A glutamate sits where a helix gives way to a short loop on the target, an RNase III domain-containing protein from Myxococcota. The site around it mixes leucines with polar and charged side chains. All structures and binding effects here are inferred by computation, and none is observed experimentally.

Target sequence: MIDLRQRSVRTLAWLGDVEFEREVRFRLARRGDFSTDRLDSMKSRIVRAEAQARLLERILPELRADELALVQRGRNAAPPAARRGKGRSTREYRAATGLEALIAGWCIDEVSGRARFDALLGPLLDEAITDALAADARRPRRG

Starting antibody Fv: VH: QVQLVQSGAEVKKPGSSVKVSCKASGGSFSLYPMHWVRQAPGQGLEWIGRIDPKDGDTNYNQKFKGRATITADKSTSTAYMELSSLRSEDTAVYYCARNWGRYHDALGYWGQGTLVTVSS VL: QIQLTQSPSSLSASVGDRVTITCSASSSISFLYWYQQKPGKAPKAWIYYADFLASGVPSRFSGSGSGTDYTLTISSLQPEDFATYYCQQSDSTPLTFGGGTKVEIK

Backbone model:
Amino acid sequence: MIDLRQRSVRTLAWLGDVEFEREVRFRLARRGDFSTDRLDSMKSRIVRAEAQARLLERILPELRADELALVQRGRNAAPPAARRGKGRSTREYRAATGLEALIAGWCIDEVSGRARFDALLGPLLDEAITDALAADARRPRRG
Amino acid sequence: QVQLVQSGAEVKKPGSSVKVSCKASGGSFSLYPMHWVRQAPGQGLEWIGRIDPKDGDTNYNQKFKGRATITADKSTSTAYMELSSLRSEDTAVYYCARNWGRYHDALGYWGQGTLVTVSS
Amino acid sequence: QIQLTQSPSSLSASVGDRVTITCSASSSISFLYWYQQKPGKAPKAWIYYADFLASGVPSRFSGSGSGTDYTLTISSLQPEDFATYYCQQSDSTPLTFGGGTKVEIK
């Protein structure tokens, strides 16, 4: 029997990256009928490492011991990113990898994982999407 | 913003008891465990125990089991630590500290400390 | 019970120096925290989960490690970093702290 939790945390983060983006894309698409370039712009504001790091920071106090252990495995396994602001960028990249590993863990947990995602990240994603929509509406586009 | 305010300094004789209070504000008292940590003059930090205010469940450092009693009053958002059979080596600053998160003991918020001096 | 050994117990360094403090656990742990304490003050949470900075902590601070060996690093020491730093584990009760590392500005 293959248990995906036995895979490396890098594989879990790789899975979580897609699952997180899927959640964001569907939530954006439900809000209105936008061109794909506008959808990509709004999505990018939410899925970039800096935004994921902020999401992780906001949910950290509510994580159970096993969820937090998975986040730490993801943060510890992430390679140093070759980005400007070496220490700060590395921390954000590591945090994003931790969040993605956590999301994968929830996806694998068919019993309670969806409920955990919805309780902890759901409201924060709705807030982030509302902010992205407001920012998009103020831009002079399609003119 | 979470704030923890402790009762004032105390001077006690050996063999007596002390009860220190810790009033919490700015957060949900019943959701997060409260810890007691002491620090003898010039020394490091020593964990005494914790209480989960939700159900009153306690866990004590074995060193203090039988002498330390930790309680909580949800109606006043106040935790208490009582230490009995005091000795001179119990002279320390006693801190309350609240968990940062619900499920793990990272001590995110600290009271100002209460000096307890035990002398004859 | 899990013992935490900090090294060094004290150090003196100049403003701008890179400072490294170590914390070694007697057995493998997953949950390691750092606290900063200034004289006459309560400790402050400084680093959660080995390397996540608490709110308001300057980016010159970093943490690293896993298993038994953990470090706190200050990349460019500043005058306000004069304090004692403690590590703490929460993998098992009793919760235990390291003996502390006193950082003095020379």
């Amino acid at each position: 029997m293959i248990d995906l939790r036995q895979r490396s945390v890098r594989t879990l983060a790789w899975l979580g990256d897609v699952e997180f983006e899927r959640e964001v894309r569907f939530r954006l698409a439900r809000r209105g009928d936008f061109s794909t370039d506008r959808l990509d712009s709004m999505k990018s504001r939410i899925v970039r490492a800096e935004a994921q790091a902020r999401l992780l920071e906001r949910i950290l106090p509510e994580l159970r011991a096993d969820e937090l252990a998975l986040v730490q495995r993801g943060r510890n396994a992430a390679p140093p990113a070759a980005r400007r602001g070496k220490g700060r960028s590395t921390r954000e990249y590591r945090a994003a990898t931790g969040l993605e590993a956590l999301i994968a863990g929830w996806c694998i947990d068919e019993v309670s994982g969806r409920a955990r995602f919805d309780a902890l990240l759901g409201p924060l994603l709705d807030e982030a999407i509302t902010d992205a929509l407001a920012a998009d509406a103020r831009r002079p586009r399609r003119g | 913003q979470v704030q923890l305010v402790q009762s004032g300094a105390e001077v006690k004789k050996p063999g007596s008891s002390v009860k220190v209070s810790c009033k919490a504000s700015g957060g949900s008292f019943s959701l997060y465990p409260m810890h007691w940590v002491r620090q003898a003059p010039g020394q490091g930090l020593e964990w005494i125990g914790r209480i989960d205010p939700k159900d009153g469940d306690t866990n004590y450092n074995q060193k203090f089991k039988g002498r330390a009693t930790i309680t909580a009053d949800k109606s006043t958002s106040t935790a208490y630590m009582e230490l009995s059979s005091l000795r001179s080596e119990d002279t320390a600053v006693y801190y309350c500290a609240r968990n940062w998160g619900r499920y793990h003991d990272a001590l995110g918020y600290w009271g100002q400390g209460t000096l307890v001096t035990v002398s004859s | 019970q899990i013992q935490l050994t900090q090294s060094p117990s004290s150090l003196s360094a100049s403003v701008g120096d890179r400072v490294t403090i170590t914390c070694s656990a007697s057995s493998s742990i997953s949950f390691l925290y750092w606290y900063q304490q200034k004289p006459g003050k309560a400790p402050k949470a400084w680093i959660y989960y080995a390397d996540f900075l608490a709110s308001g902590v300057p980016s010159r601070f970093s943490g690293s490690g896993s298993g038994t060996d953990y470090t706190l690093t200050i990349s460019s020491l500043q005058p306000e970093d004069f304090a004692t730093y403690y590590c703490q584990q929460s993998d098992s009760t009793p919760l235990t702290f390291g003996g502390g590392t006193k950082v003095e500005i020379k």

Binder residues are marked HC (heavy chain) or LC (light chain), and unmarked residues are the target's. Numbering is sequential along each chain.

Step 1 combines HC R102N and HC Y103A in CDR-H3 of the starting design, the first parent. HC Arg102 forms a salt bridge with Glu62 and a backbone hydrogen bond with Pro61, while HC Tyr103 lies against Glu62, Leu63 and Arg64. The variant is predicted to be about as able to bind, so the parent stays. HC Asn102 makes a backbone hydrogen bond to Glu62, and HC Ala103 only grazes the target. HC His104 leaves Leu68, and LC Phe52 trades Glu57 for Leu68, Val71 and Gln72. These shifts, or removal of the tyrosine, may offset the lost salt bridge.

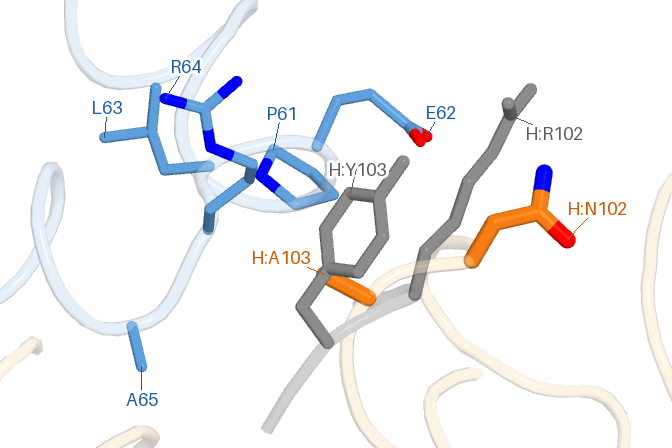
HC R102N and HC Y103A are shown with old side chains in gray, new ones in orange, and target residues Pro61 to Ala65 in blue. Each close-up shows one of several predicted models, with close polar atoms joined by dashes; some don't hold up in repeat predictions, and the text doesn't count them.

Step 2 pairs HC Y103F, which removes the hydroxyl from the ring beside Glu62 to Arg64, with LC Y49D in CDR-L2, where the tyrosine covers Leu60, Leu68 and Gln72. Modelled binding moves sharply downward from the parent, and no reliable pose emerges. A carboxylate facing two leucines is a plausible cause, though the mutations are not separated.

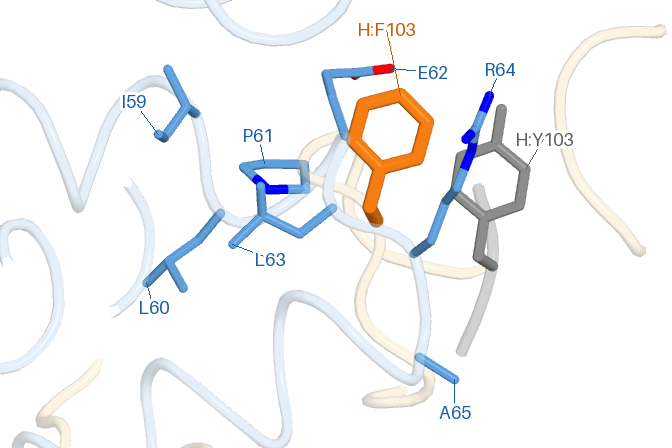
HC Y103F is laid onto the parent's pose beside target residues Ile59 to Ala65.

Step 3 makes HC R102K, changing the salt-bridge partner of Glu62. Judged against the parent, the predicted hold is neither firmer nor looser, and the mutation is not kept. HC Lys102 preserves the salt bridge and the Pro61 backbone bond, suggesting that either cation serves. HC His104 gains a hydrogen bond to the Leu63 backbone, and LC Phe52 leaves Glu57.

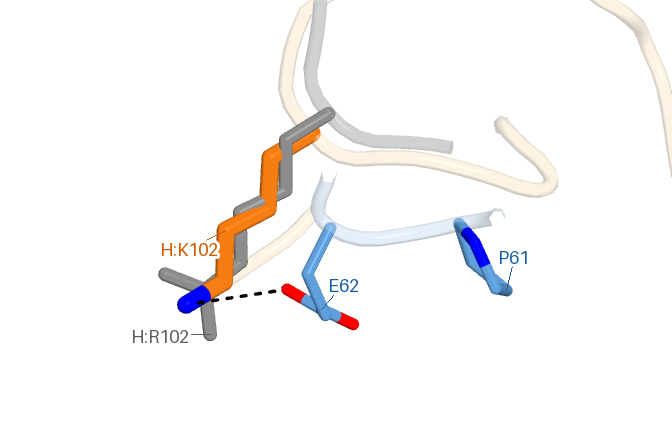
HC R102K is shown with target Pro61 and Glu62.

Step 4 makes HC W100H, replacing an indole that rests on Leu60 and Pro61. Computed scoring places the variant below the parent. Its placement on the target is uncertain, but a smaller, more polar ring probably covers this nonpolar patch less well.

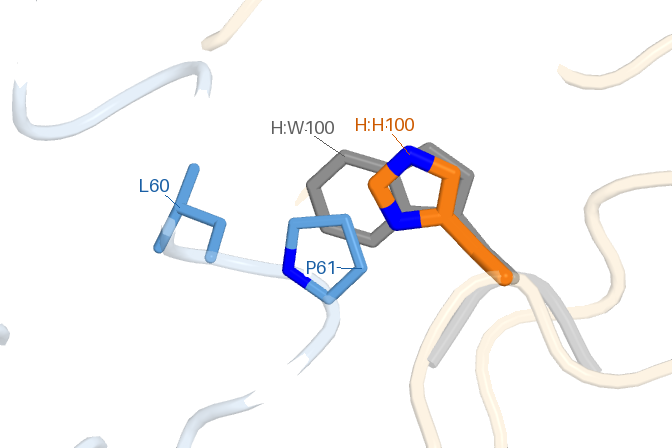
HC W100H is shown against target Leu60 and Pro61.

Step 5 makes LC Y48L at a framework tyrosine with no persistent target contact. With this mutation, predicted binding appears diminished. The model settles on no pose, and direct contacts do not explain the loss.

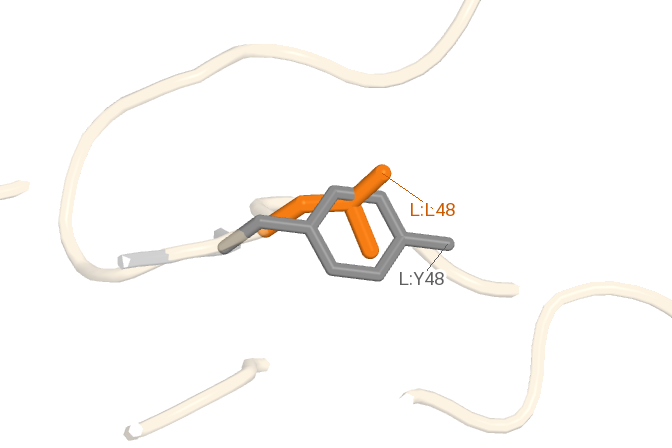
LC Y48L is shown with no target residue near enough to draw.

Step 6 joins HC Y103D, at the ring lying along Glu62 to Arg64, with LC Y48F at that same framework position. The variant is expected to be less able to bind than the parent. No dependable structure results. An aspartate near Glu62 could be repelled, but the framework mutation may also contribute.

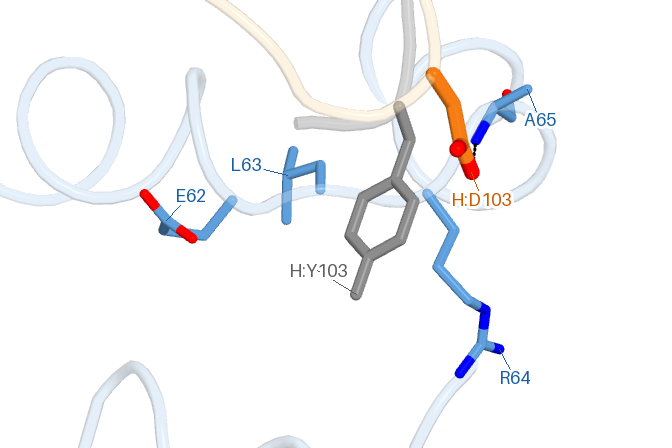
HC Y103D is shown beside target residues Glu62 to Ala65.

Step 7 makes HC W100V, again replacing the indole over Leu60 and Pro61. Per the model, binding moves downward relative to the parent, and the pose is unresolved. Since both valine and histidine fall short, the position seems to need a broad nonpolar surface.

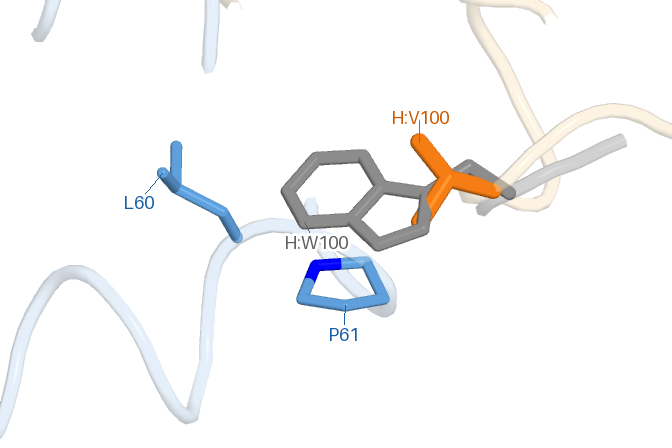
HC W100V is shown with target Leu60 and Pro61.

Step 8 combines HC Y32N and LC F52I. In the parent, HC Tyr32 of CDR-H1 hydrogen bonds to Glu62, and LC Phe52 of CDR-L2 meets Glu57, Leu60 and Arg75. The variant's predicted hold is far looser. With no trustworthy pose, the loss could reflect either a shorter reach toward Glu62 or the missing ring over Leu60.

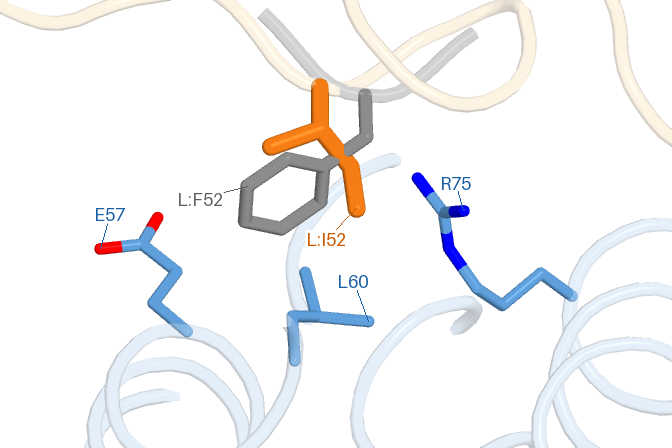
LC F52I is shown among target Glu57, Leu60 and Arg75.

Step 9 makes HC Y103N alone, removing the ring that lies on Glu62, Leu63 and Arg64. Computed scoring places it above the parent, and it becomes the new parent. HC Asn103 hydrogen bonds to the backbone of Glu62 and Leu63, and HC His104 exchanges its Leu68 contact for a bond to the Leu63 backbone. HC Arg102 keeps its salt bridge but loses its Pro61 bond and its close packing with Glu62. A small neutral amide seems to suit the exposed backbone at this helix end better than a bulky ring.

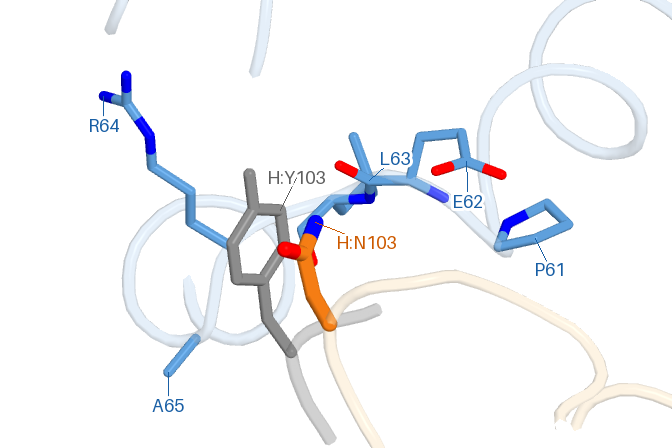
HC Y103N is shown along target residues Pro61 to Ala65.

Step 10 makes LC F52S, at a ring that now contacts Leu56, Leu60 and Arg75. In its presence, modelled binding appears greatly diminished. The complex cannot be placed with confidence, but serine is probably too small and polar to fill the space between these side chains.

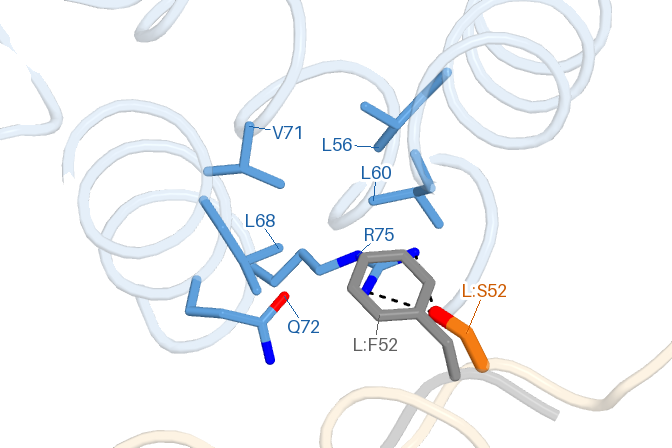
LC F52S is shown with target residues including Leu56, Leu60 and Arg75.

Step 11 combines LC D51V and LC F52W. LC Asp51 hydrogen bonds to Gln72 and forms a salt bridge with Arg75, next to the phenyl ring on Leu56, Leu60 and Arg75. The variant is predicted to be far better able to bind, and both mutations carry forward. LC Trp52 retains the ring's contacts, reaches Val71 and Ala95, and hydrogen bonds to Gln72. LC Val51 leans on Arg75, and HC Arg102 adds a backbone hydrogen bond to Glu62. Fuller packing of the hydrophobic pocket may outweigh the lost salt bridge, though neither mutation is tested alone.

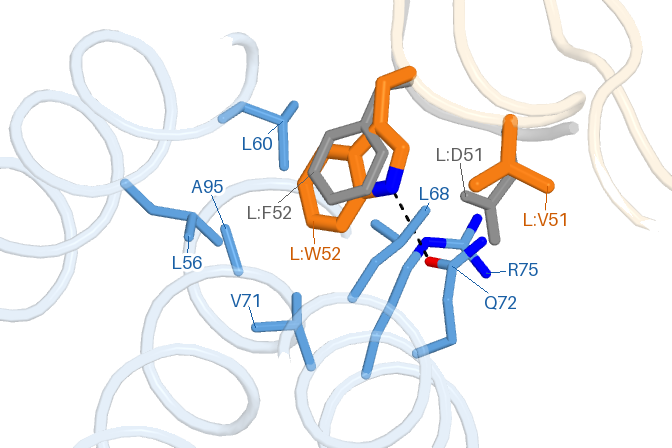
LC D51V and LC F52W are shown with target Leu56, Leu60, Leu68, Val71, Gln72, Arg75 and Ala95.

Step 12 makes HC N103I and LC W52F, replacing the amide bonded to the Glu62 and Leu63 backbone and the indole spanning the pocket. Modelled binding moves steeply downward from the parent, with no credible pose. Neither new side chain can form the hydrogen bonds of the one it replaces, so both may contribute.

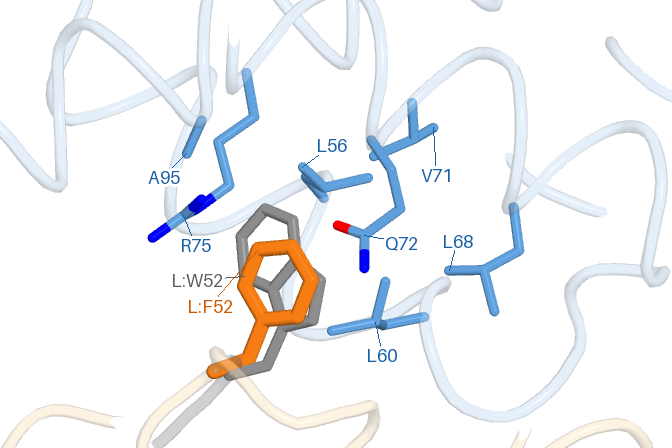
LC W52F is laid onto the parent's pose among target residues including Leu56, Leu60, Val71, Gln72 and Ala95.

Step 13 pairs HC R102Y, at the arginine bridging to Glu62, with LC V51L, at the valine against Arg75. Judged against the parent, the computed hold is much looser. HC Tyr102 keeps only the backbone bond to Glu62. LC Leu51 touches Gln72 as well as Arg75, while LC Trp52 loses its Gln72 bond. HC His104 also leaves Ala65, and LC Leu53 leaves Arg91. Lost charge pairing and crowding at Gln72 are both possible causes.

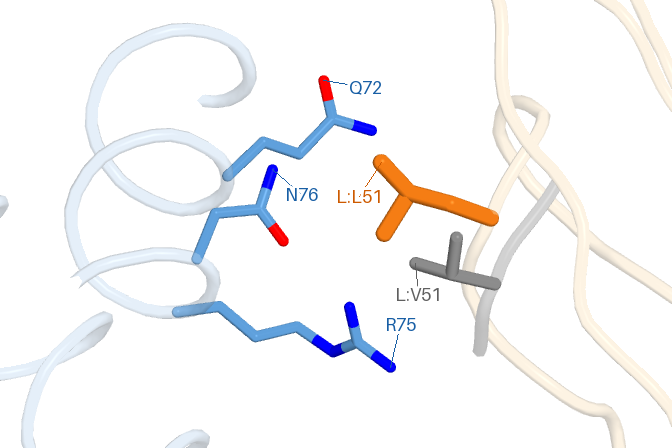
LC V51L is shown with target Gln72, Arg75 and Asn76.

Step 14 makes HC R102L alone, at the arginine that both lies against Glu62 and pairs with its charge. Computed scoring puts it far below the parent. HC Leu102 retains the packing and the backbone bond, which points to the salt bridge as the missing piece. Asparagine is tolerated in step 1, but with a second mutation and a different parent, so the need for charge may depend on context.

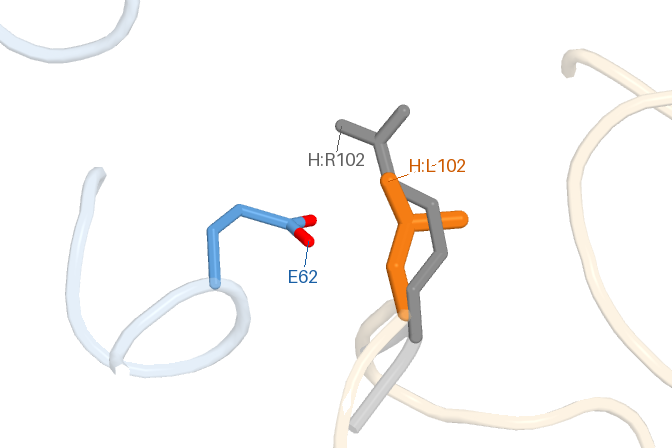
HC R102L is shown next to target Glu62.

Step 15 combines HC G101L and HC H104D. HC Gly101 only brushes Pro61 and Glu62, while HC His104 bonds to the Leu63 backbone and rests on Ala65. With these mutations, predicted binding appears severely diminished, and the geometry is left uncertain. Leucine may strain a loop that needs glycine's flexibility, or aspartate may be unwelcome near Glu62.

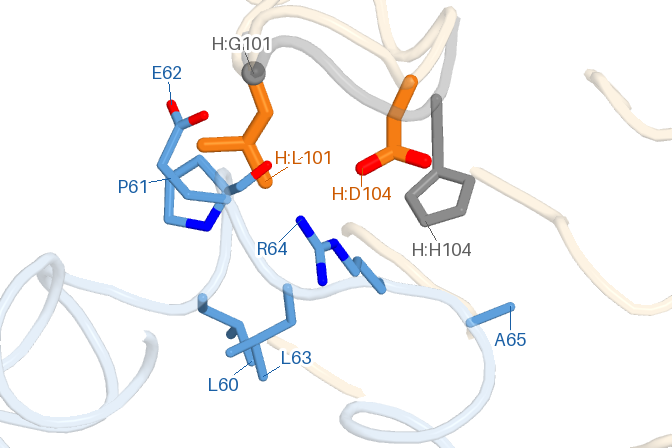
HC G101L and HC H104D are laid onto the parent's pose beside target residues Leu60 to Ala65.

Step 16 makes LC F31L and LC T93L. LC Phe31 of CDR-L1 sits on Ala65 and Leu68, and LC Thr93 of CDR-L3 has no lasting target contact. The variant is predicted to be better able to bind and becomes the parent. LC Leu31 just reaches Leu68, and LC Leu93 makes no consistent contact, so the contacts do not account for the gain.

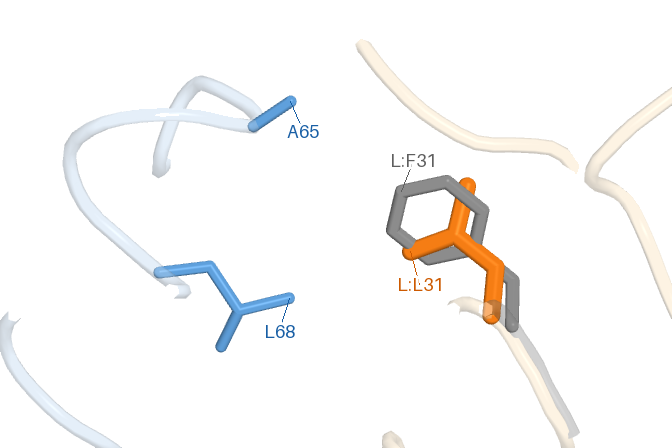
LC F31L is shown with target Ala65 and Leu68.

The step 16 variant is the best of the series, with predicted binding far above the start and a confidently modelled interface. It carries HC Y103N, LC F31L, LC D51V, LC F52W and LC T93L.

Final sequence: VH: QVQLVQSGAEVKKPGSSVKVSCKASGGSFSLYPMHWVRQAPGQGLEWIGRIDPKDGDTNYNQKFKGRATITADKSTSTAYMELSSLRSEDTAVYYCARNWGRNHDALGYWGQGTLVTVSS VL: QIQLTQSPSSLSASVGDRVTITCSASSSISLLYWYQQKPGKAPKAWIYYAVWLASGVPSRFSGSGSGTDYTLTISSLQPEDFATYYCQQSDSLPLTFGGGTKVEIK

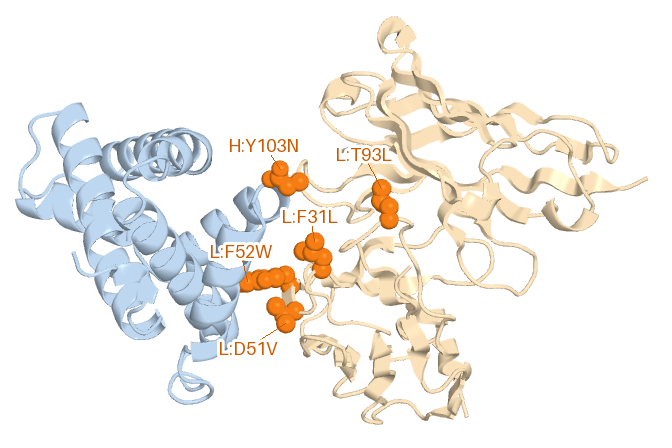
The whole final complex is shown with the target in pale blue, the binder in pale orange, and side chains that differ from the start as orange spheres.

On the target's helical surface, the predictions favor large aromatics: HC Trp100 over Leu60 and Pro61, LC Tyr49 over Leu60 and Leu68, and LC Trp52 among Leu56, Leu60, Val71, Arg75 and Ala95, with a hydrogen bond to Gln72. That tryptophan is favored together with a compact LC Val51 against Arg75. At the helix end and loop, they favor polar partners: a cation at HC 102 for Glu62, and HC Asn103 and HC His104 for the backbone of Glu62 and Leu63. LC Ser59 and LC Phe61 add backbone hydrogen bonds to Arg91. Keeping LC Tyr48 and pairing leucines at LC 31 and LC 93 are also favored, for unclear reasons.

The predictions argue against shrinking HC 100 or LC 52 and against leucine at HC 102. Aspartate at LC 49, HC 103 or HC 104 also looks best avoided, though each is tested only alongside another mutation.